Mutating a nanobody against truncated hemoglobin GlbN

The target is GlbN, a group 1 truncated hemoglobin from Mycobacterium tuberculosis. The site is a mostly helical surface with adjoining loops, where small hydrophobic side chains and exposed backbone lie among charged residues.

Target sequence: MGLLSRLRKREPISIYDKIGGHEAIEVVVEDFYVRVLADDQLSAFFSGTNMSRLKGKQVEFFAAALGGPEPYTGAPMKQVHQGRGITMHHFSLVAGHLADALTAAGVPSETITEILGVIAPLAVDVTSGESTTAPV

Starting nanobody (VHH) sequence: EVQLVESGGGLVQAGGSLRLSCAASGFTYDGSATYWYRQAPGKQRVVVASISNGGSAVYSNSVKGRFTISRDNAKNTVYLQMNSLKPEDTAVYYCARFDWVGGVRKLHWGQGTQVTVSS

Predicted starting complex, target first:
């Protein structure tokens, strides 16, 4: 067993790998959007949206964010969400639906916490203000 | 051997009912939801309902109020009761479920069962 092989065996398994890779993320994203579209407080944000294309971009986003091998090819989160009127309340609802979809998939609670920790900083980029850090 | 086997599909007139079954065997992890997907001709496969290990059900808007998902733990089987069927419900219906293999989750699919709703 070579040096590089020993070093790779010490690397932690990514969240992406822990939850079952690309196919698992597709199932979670599909379930997530069923829940989001059923939520009357959120569904209007998706009026006129090509949901098939959106789900494809969200699969790319989550895969990359969770340590998967595929690059994310979409626009930055702030640019995509800028001006849409998304509040912290809306973000919290979305995070809750993601947590519920992950729970349904049988993802352990500690891994769900880890995933939400990856997503939580996006609140700054997603919510309606230009920046929640200005003026500091 | 992990297996999911769907049954109960068939031809039915609009307004009719069918009950699909998804029998599971060989799973080593039982904490995961079971999902019902469907794939209409030329379309992407989409989820229509899911039921958690604890019995919580979620439905897509397209089937809410018409379909009921349920489980029988003694038989390790999940059901989809489909009422008030419409021609747009015509699809191959698949069940899917995660299992835990060597510290990694794996997604398993059944073979599918055809549902055809005539107008």
């Amino acid at each position: 067993m070579g040096l590089l092989s020993r070093l790779r065996k010490r690397e932690p398994i990514s969240i992406y790998d822990k939850i079952g890779g690309h196919e698992a993320i597709e199932v979670v994203v599909e379930d997530f959007y069923v829940r989001v579209l059923a939520d009357d407080q959120l569904s209007a944000f998706f009026s006129g949206t090509n949901m098939s294309r959106l789900k494809g971009k969200q699969v790319e986003f989550f895969a990359a964010a969770l340590g998967g091998p595929e690059p994310y090819t979409g626009a930055p989160m702030k640019q995509v969400h800028q001006g849409r009127g998304i509040t912290m309340h809306h973000f919290s609802l979305v995070a809750g639906h993601l947590a519920d979809a992950l729970t349904a998939a049988g993802v352990p609670s500690e891994t769900i916490t880890e995933i939400l920790g990856v997503i939580a900083p996006l609140a700054v980029d997603v919510t309606s203000g230009e920046s929640t850090t200005a003026p500091v | 051997e992990v297996q999911l086997v769907e049954s109960g599909g068939g031809l039915v007139q609009a307004g009719g009912s069918l009950r699909l079954s998804c029998a599971a065997s060989g799973f080593t992890y039982d904490g995961s939801a079971t999902y019902w997907y469907r794939q209409a001709p030329g379309k992407q496969r989409v989820v229509v309902a899911s039921i958690s290990n604890g019995g919580s059900a979620v439905y897509s808007n397209s089937v809410k109020g018409r379909f009921t998902i349920s489980r029988d733990n003694a038989k390790n089987t999940v059901y989809l009761q489909m009422n008030s069927l419409k021609p747009e419900d015509t699809a191959v219906y698949y069940c899917a479920r995660f299992d835990w293999v060597g510290g990694v989750r794996k997604l398993h699919w059944g073979q599918g069962t055809q549902v055809t709703v005539s107008s």

All structures and outcomes here are computed, and none has been checked by experiment. Numbering runs sequentially along each chain and follows no antibody scheme. Each round mutates the best design so far, and CDR1, CDR2 and CDR3 are the binder's three variable loops.

1. The binder's Val104, in CDR3, only grazes target Asp17 and Lys18. Does mutating valine 104 to lysine weaken or strengthen the association? Prediction: It probably weakens it, so valine stays. The lysine rests against target Asp17, while binder Trp100 trades target Pro108 for Leu3 and Leu4, and binder Ser60 leaves target Val34. These shifts may cost more than the new contact provides.

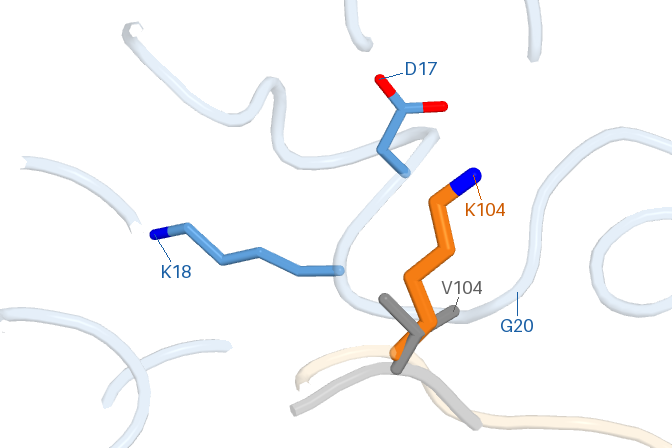
Valine 104 to lysine near target Asp17, Lys18 and Gly20, with the old side chain gray, the new one orange and target residues blue. Here and below, any dashes link polar atoms that lie close in one sampled model; a bond that most other predictions lack is treated as absent in the text.

2. In CDR1, binder Ala33 sits against target Ala104, and their backbones share a hydrogen bond. Does alanine 33 to glutamine give a better binder than the best design so far? Prediction: No, a far poorer one. The variant cannot be placed reliably on the target. Such a close backbone approach probably leaves too little room for glutamine.

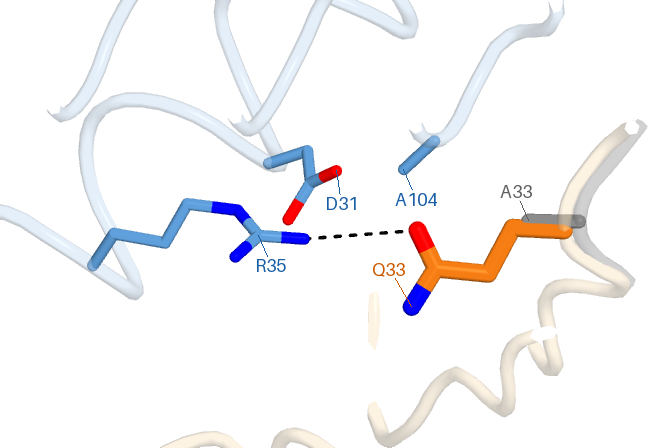
Alanine 33 to glutamine, with target Asp31, Arg35 and Ala104.

3. Binder Arg105, in CDR3, pairs backbone to backbone with target Lys18, touches Ile19 and Gly106, and hydrogen-bonds to the Gly106 backbone. Any binding benefit from arginine 105 to tyrosine? Prediction: None, it is a major liability. No dependable complex emerges. A rigid ring may fit poorly where flexible arginine can bend aside.

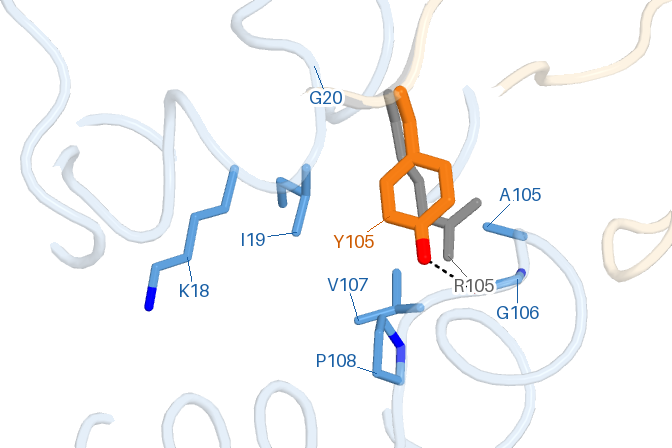
Arginine 105 to tyrosine, with target Lys18, Ile19 and Gly106 among the residues drawn.

4. The binder's Val58, in CDR2, leans on target Arg35. Does valine 58 to aspartate weaken or strengthen the association? Prediction: It weakens it greatly, and the binder's position becomes uncertain. Aspartate might seem a natural partner for arginine, but target Asp31 is also nearby. Repulsion and the cost of stripping water from a charge could outweigh any attraction.

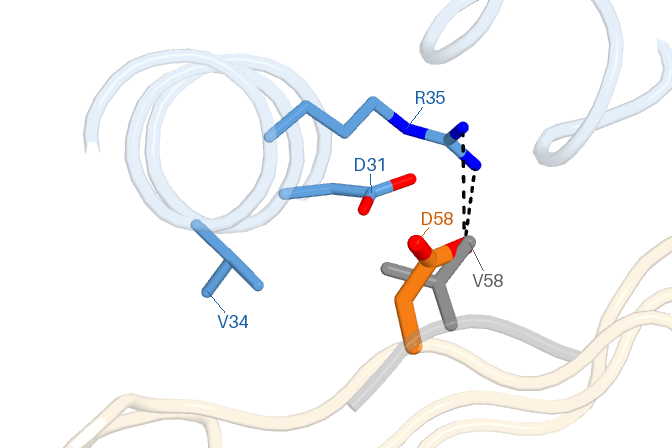
Valine 58 to aspartate, with target Asp31, Val34 and Arg35.

5. Binder Ser52, in CDR2, makes no lasting contact with the target. Does serine 52 to threonine improve on the best design so far? Prediction: Yes, it gives the better binder, and the mutation is carried forward. Thr52 reaches target Ala104. Threonine keeps the hydroxyl and adds a methyl group, which plausibly fills a small gap beside that alanine.

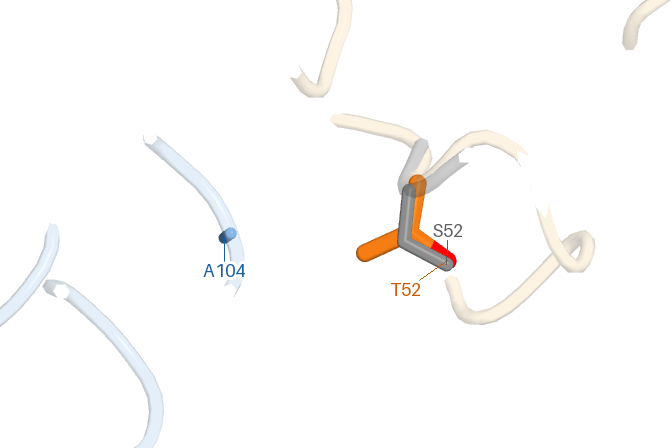
Serine 52 to threonine, with target Ala104.

6. With Thr52 in place, the binder's CDR2 residue Val58 touches target Val34 and Arg35. Any binding benefit from valine 58 to glutamine? Prediction: Yes, a benefit, and glutamine is kept. Gln58 lies against target Arg35 alone. Binder Arg105 gains a hydrogen bond to the target's Gly106 backbone, while binder Asn61 loses one to its Leu37 backbone. A neutral, polar side chain may suit this charged patch better than valine or aspartate.

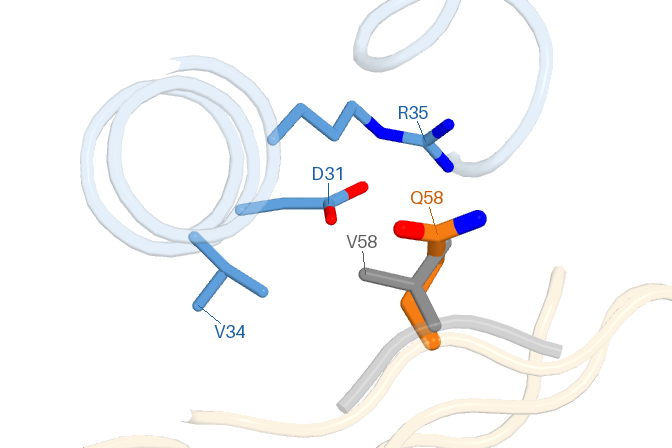
Valine 58 to glutamine, beside target Asp31, Val34 and Arg35.

7. In CDR3, binder Phe98 covers target Ala24, Val27 and Ala105. Does phenylalanine 98 to isoleucine loosen or tighten the association? Prediction: It loosens it severely, leaving no trustworthy arrangement of the two proteins. Isoleucine is also hydrophobic, but its smaller, branched shape probably cannot span these three residues as the flat ring does.

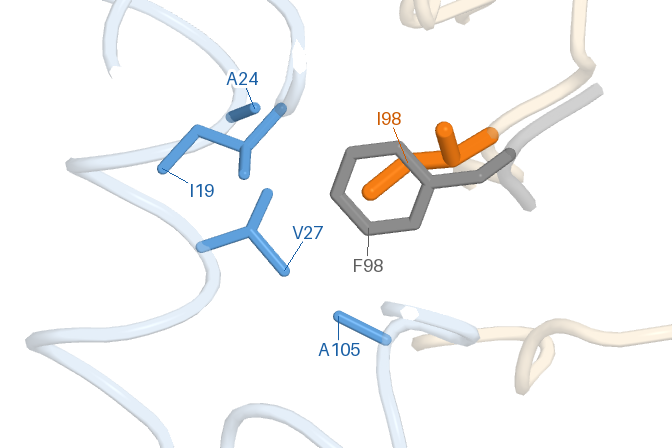
Phenylalanine 98 to isoleucine, with target Ile19, Ala24, Val27 and Ala105.

8. Binder Gly31, in CDR1, brushes target Thr103, Ala104 and Gly106. Is the glycine 31 to aspartate version a better binder than the best design so far? Prediction: No, it is a poorer one. Aspartate makes the same faint contacts. Binder Val104 and Arg105 pick up target Lys18 and Val107 respectively, but binder Tyr29 loses its packing and hydrogen bond with target Gly106. Glycine may allow a loop shape that aspartate disfavors.

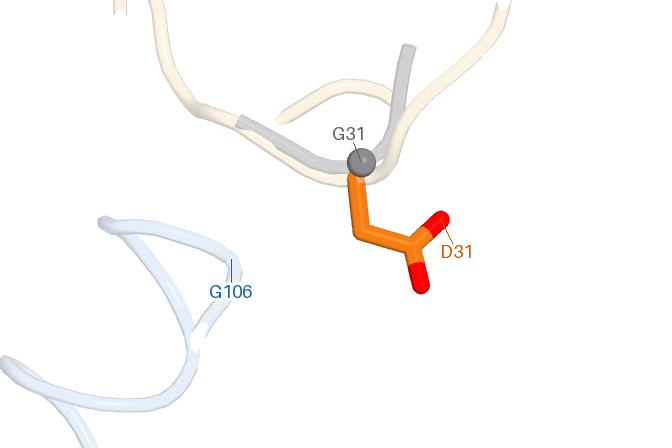
Glycine 31 to aspartate, with target Gly106.

9. Next along CDR1, binder Ser32 lightly touches target Ala104, Ala105 and Gly106. Any binding benefit from serine 32 to isoleucine? Prediction: None, it is a serious liability. Ile32 presses on target Ala105 and Gly106, and binder Arg105 reaches target Val107, but binder Tyr29 again loses its hold on target Gly106. The added bulk may wedge CDR1 out of position.

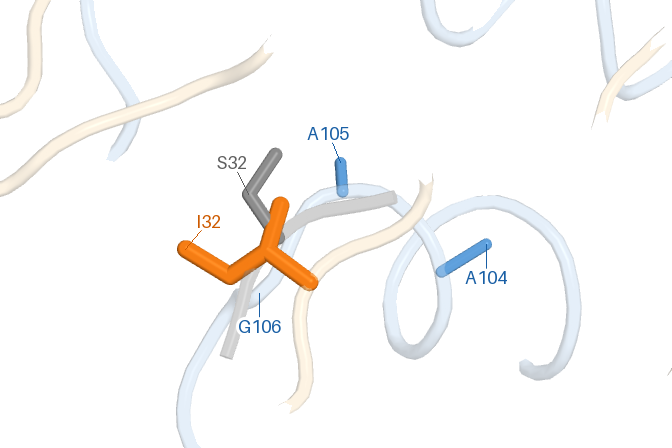
Serine 32 to isoleucine, with target Ala104, Ala105 and Gly106.

10. The binder's Val104 in CDR3 still only skims target Asp17 and Lys18. Does valine 104 to arginine weaken or strengthen the association? Prediction: It does neither, and valine is retained. Arginine settles against both residues, while binder Tyr37 gains target Val27 and binder Arg105 gains target Val107. This position seems peripheral, and the contacts do not explain why arginine appears to fare better than lysine.

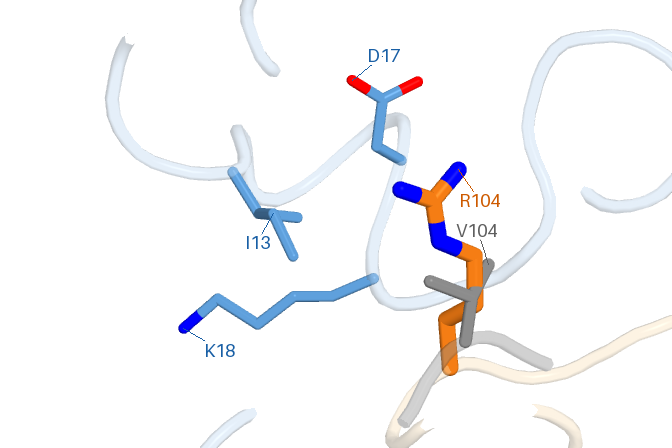
Valine 104 to arginine, with target Ile13, Asp17 and Lys18.

11. Binder Gln58, in CDR2, rests on target Arg35. Would glutamine 58 to aspartate make a better binder? Prediction: No, a much poorer one, with no well-defined placement on the target. As in round 4, a short, negatively charged side chain seems ill suited to a spot near target Asp31.

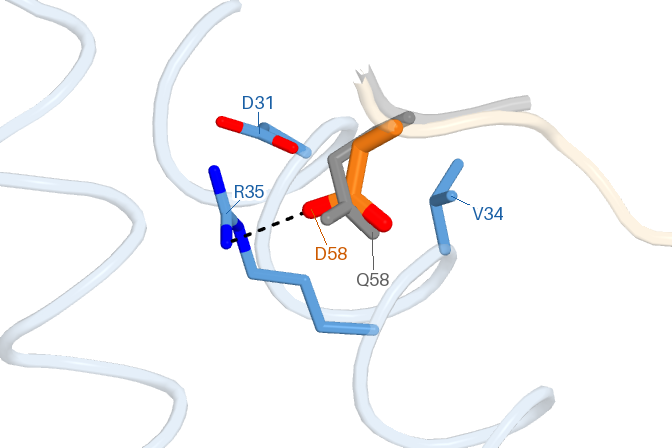
Glutamine 58 to aspartate, with target Asp31, Val34 and Arg35.

12. Binder Ser32 remains in slight contact with target Ala104, Ala105 and Gly106. Any binding benefit from serine 32 to tryptophan? Prediction: None, it does great harm. No credible bound structure is found. Taken with the isoleucine result, this suggests that CDR1 passes too close to the target here to carry a large side chain.

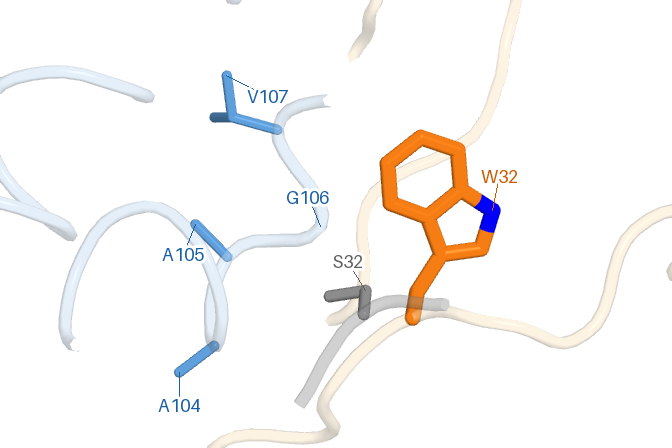
Serine 32 to tryptophan, with target Ala104, Ala105, Gly106 and Val107.

13. In CDR3, binder Arg105 now pairs with the backbone of target Lys18, touches Ile19 and Gly106, and hydrogen-bonds to the Ala105 and Gly106 backbones. Does arginine 105 to glycine weaken or strengthen the association? Prediction: It strengthens it, and glycine is carried forward. Of those contacts, only the Lys18 backbone bond survives. Binder Ser32 gains a hydrogen bond to the target's Ala105 backbone, binder Tyr37 meets target Val27, and binder Arg45 forms a salt bridge with target Glu23, although binder Tyr29 leaves target Gly106. Removing the side chain may let the whole binder settle more comfortably.

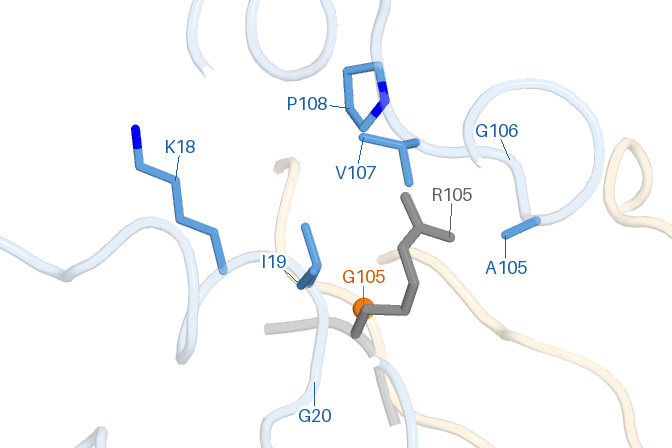
Arginine 105 to glycine, with target Lys18 through Gly20 and Ala105 through Pro108.

14. Binder Trp100, in CDR3, lies across target Ile19, Ala105, Gly106, Val107 and Pro108, and hydrogen-bonds to the Ala105 backbone. Does tryptophan 100 to arginine beat the best design so far? Prediction: No, it binds far more poorly. The modelled placement is unreliable, probably because a flexible, charged side chain cannot replace a broad ring on this largely nonpolar patch.

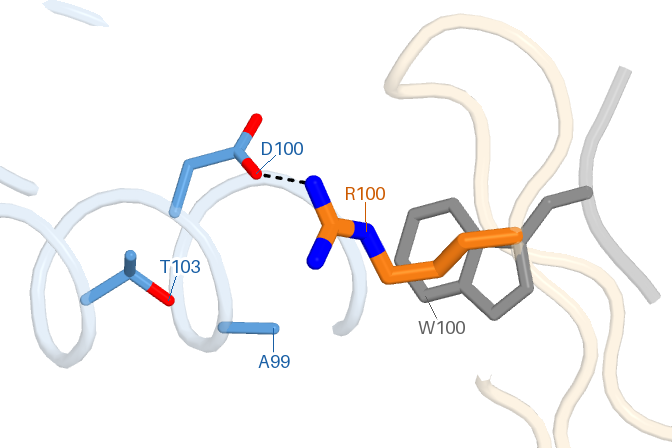
Tryptophan 100 to arginine, with the earlier binder overlaid on the variant's pose and target Ala99, Asp100 and Thr103 drawn.

15. Binder Trp100 thus still covers target Ile19 and Ala105 through Pro108. Any binding benefit from tryptophan 100 to isoleucine? Prediction: None, it is a severe liability. Again there is no convincing complex. Hydrophobic character alone appears insufficient, and tryptophan's breadth, its ability to donate a hydrogen bond, or both may be needed.

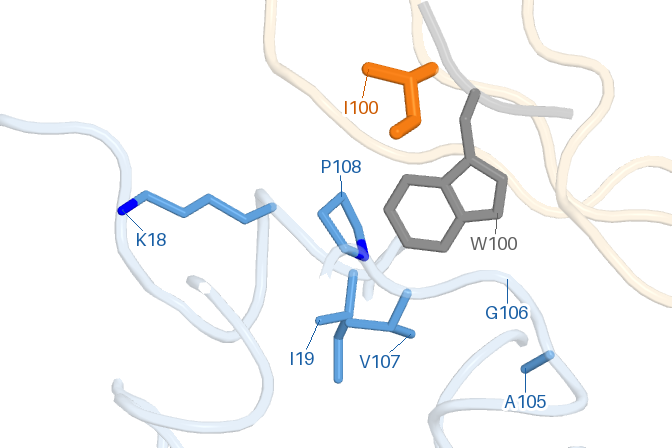
Tryptophan 100 to isoleucine, with target Lys18, Ile19 and Ala105 through Pro108.

16. In CDR1, binder Ser32 now hydrogen-bonds to the backbone of target Ala105. Does serine 32 to glycine weaken or strengthen the association? Prediction: It does neither, so serine stays. Glycine loses that bond and only grazes target Ala104 and Ala105. Binder Tyr29 regains contact with target Gly106, while binder Trp100 loses its packing against target Ala105. Small size seems to matter more here than the hydrogen bond.

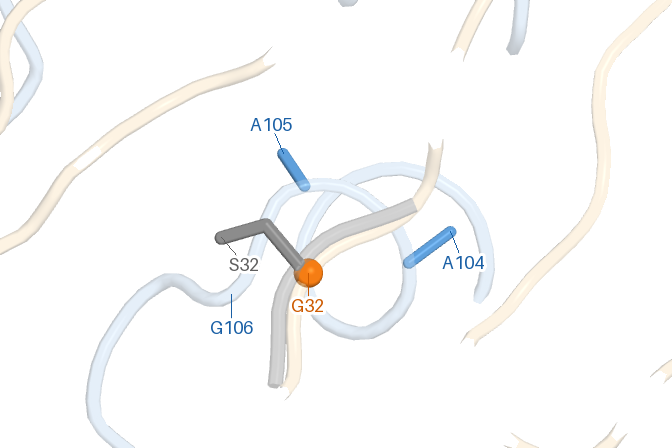
Serine 32 to glycine, with target Ala104, Ala105 and Gly106.

17. Binder Thr52, in CDR2, touches target Ala104. Is the threonine 52 to leucine version a better binder? Prediction: No, the two are on par, and threonine remains. Leucine touches the same alanine. The backbone of binder Val47 gains a hydrogen bond to target Glu30, but binder Arg45 loses its salt bridge and binder Trp100 its packing against target Ala105. Reaching Ala104 appears to be enough, with no reward for extra bulk.

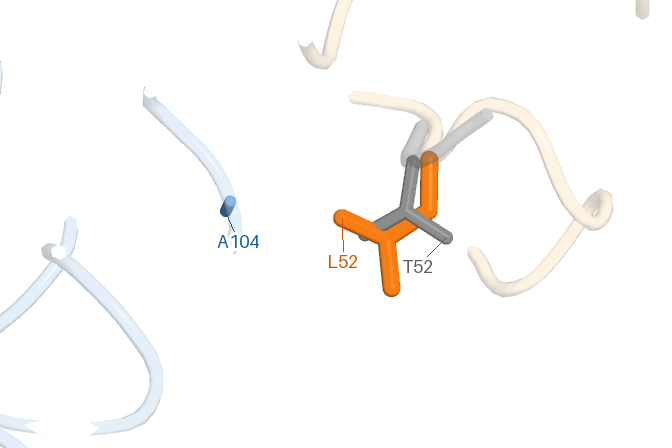
Threonine 52 to leucine, with target Ala104.

18. Binder Gly105, in CDR3, makes only its backbone hydrogen bond with target Lys18. Any binding benefit from glycine 105 to tyrosine? Prediction: None, it is a large liability. Tyrosine keeps that bond, touches target Ile19, Gly106, Val107 and Pro108, and hydrogen-bonds to the Gly106 and Val107 backbones. Binder Tyr29 returns to target Gly106, but binder Ser32, Tyr37 and Arg45 lose their gains from round 13. The ring may win local contacts at the expense of the overall fit.

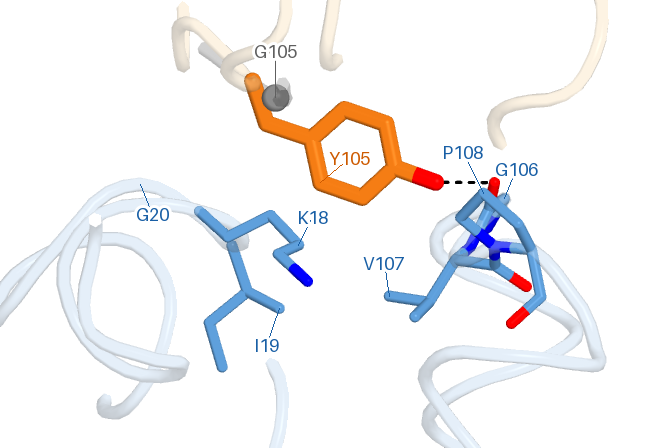
Glycine 105 to tyrosine, with target Lys18 through Gly20 and Gly106 through Pro108.

The best design overall combines serine 52 to threonine, valine 58 to glutamine and arginine 105 to glycine. It is predicted to bind far better than the starting design, and its interface is modelled with confidence.

Final sequence: EVQLVESGGGLVQAGGSLRLSCAASGFTYDGSATYWYRQAPGKQRVVVASITNGGSAQYSNSVKGRFTISRDNAKNTVYLQMNSLKPEDTAVYYCARFDWVGGVGKLHWGQGTQVTVSS

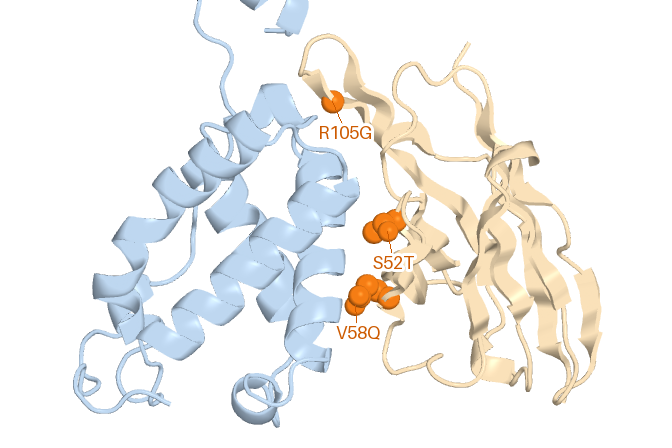
The whole final complex, with the target pale blue, the binder pale orange and the side chains that differ from the start as orange spheres.

What does this target want from a binder? The predictions favor broad aromatic side chains on its nonpolar patches: binder Phe98 over target Ala24, Val27 and Ala105, and binder Trp100 over target Ile19 and Ala105 through Pro108. The binder's Tyr35, Tyr37, Leu107 and Trp109 also gather around target Val27, and its Arg45 and Trp109 make polar contacts with target Glu23, though none of these positions is tested by mutation.

Where the binder meets the target's backbone, the predictions favor small residues: serine or glycine at binder position 32, alanine at 33, and glycine at 31 and 105. In CDR2 they favor a side chain at 52 that reaches target Ala104, as threonine and leucine do, and neutral, polar glutamine at 58 beside target Arg35.

The changes predicted to be worth avoiding in the binder are aspartate at 31 or 58, bulk at 32 or 33, tyrosine at 105, and loss of the ring at 98 or 100. A positive charge at binder position 104 brings no expected gain. Extra contacts at one position are a poor guide to predicted binding when they disturb the fit elsewhere.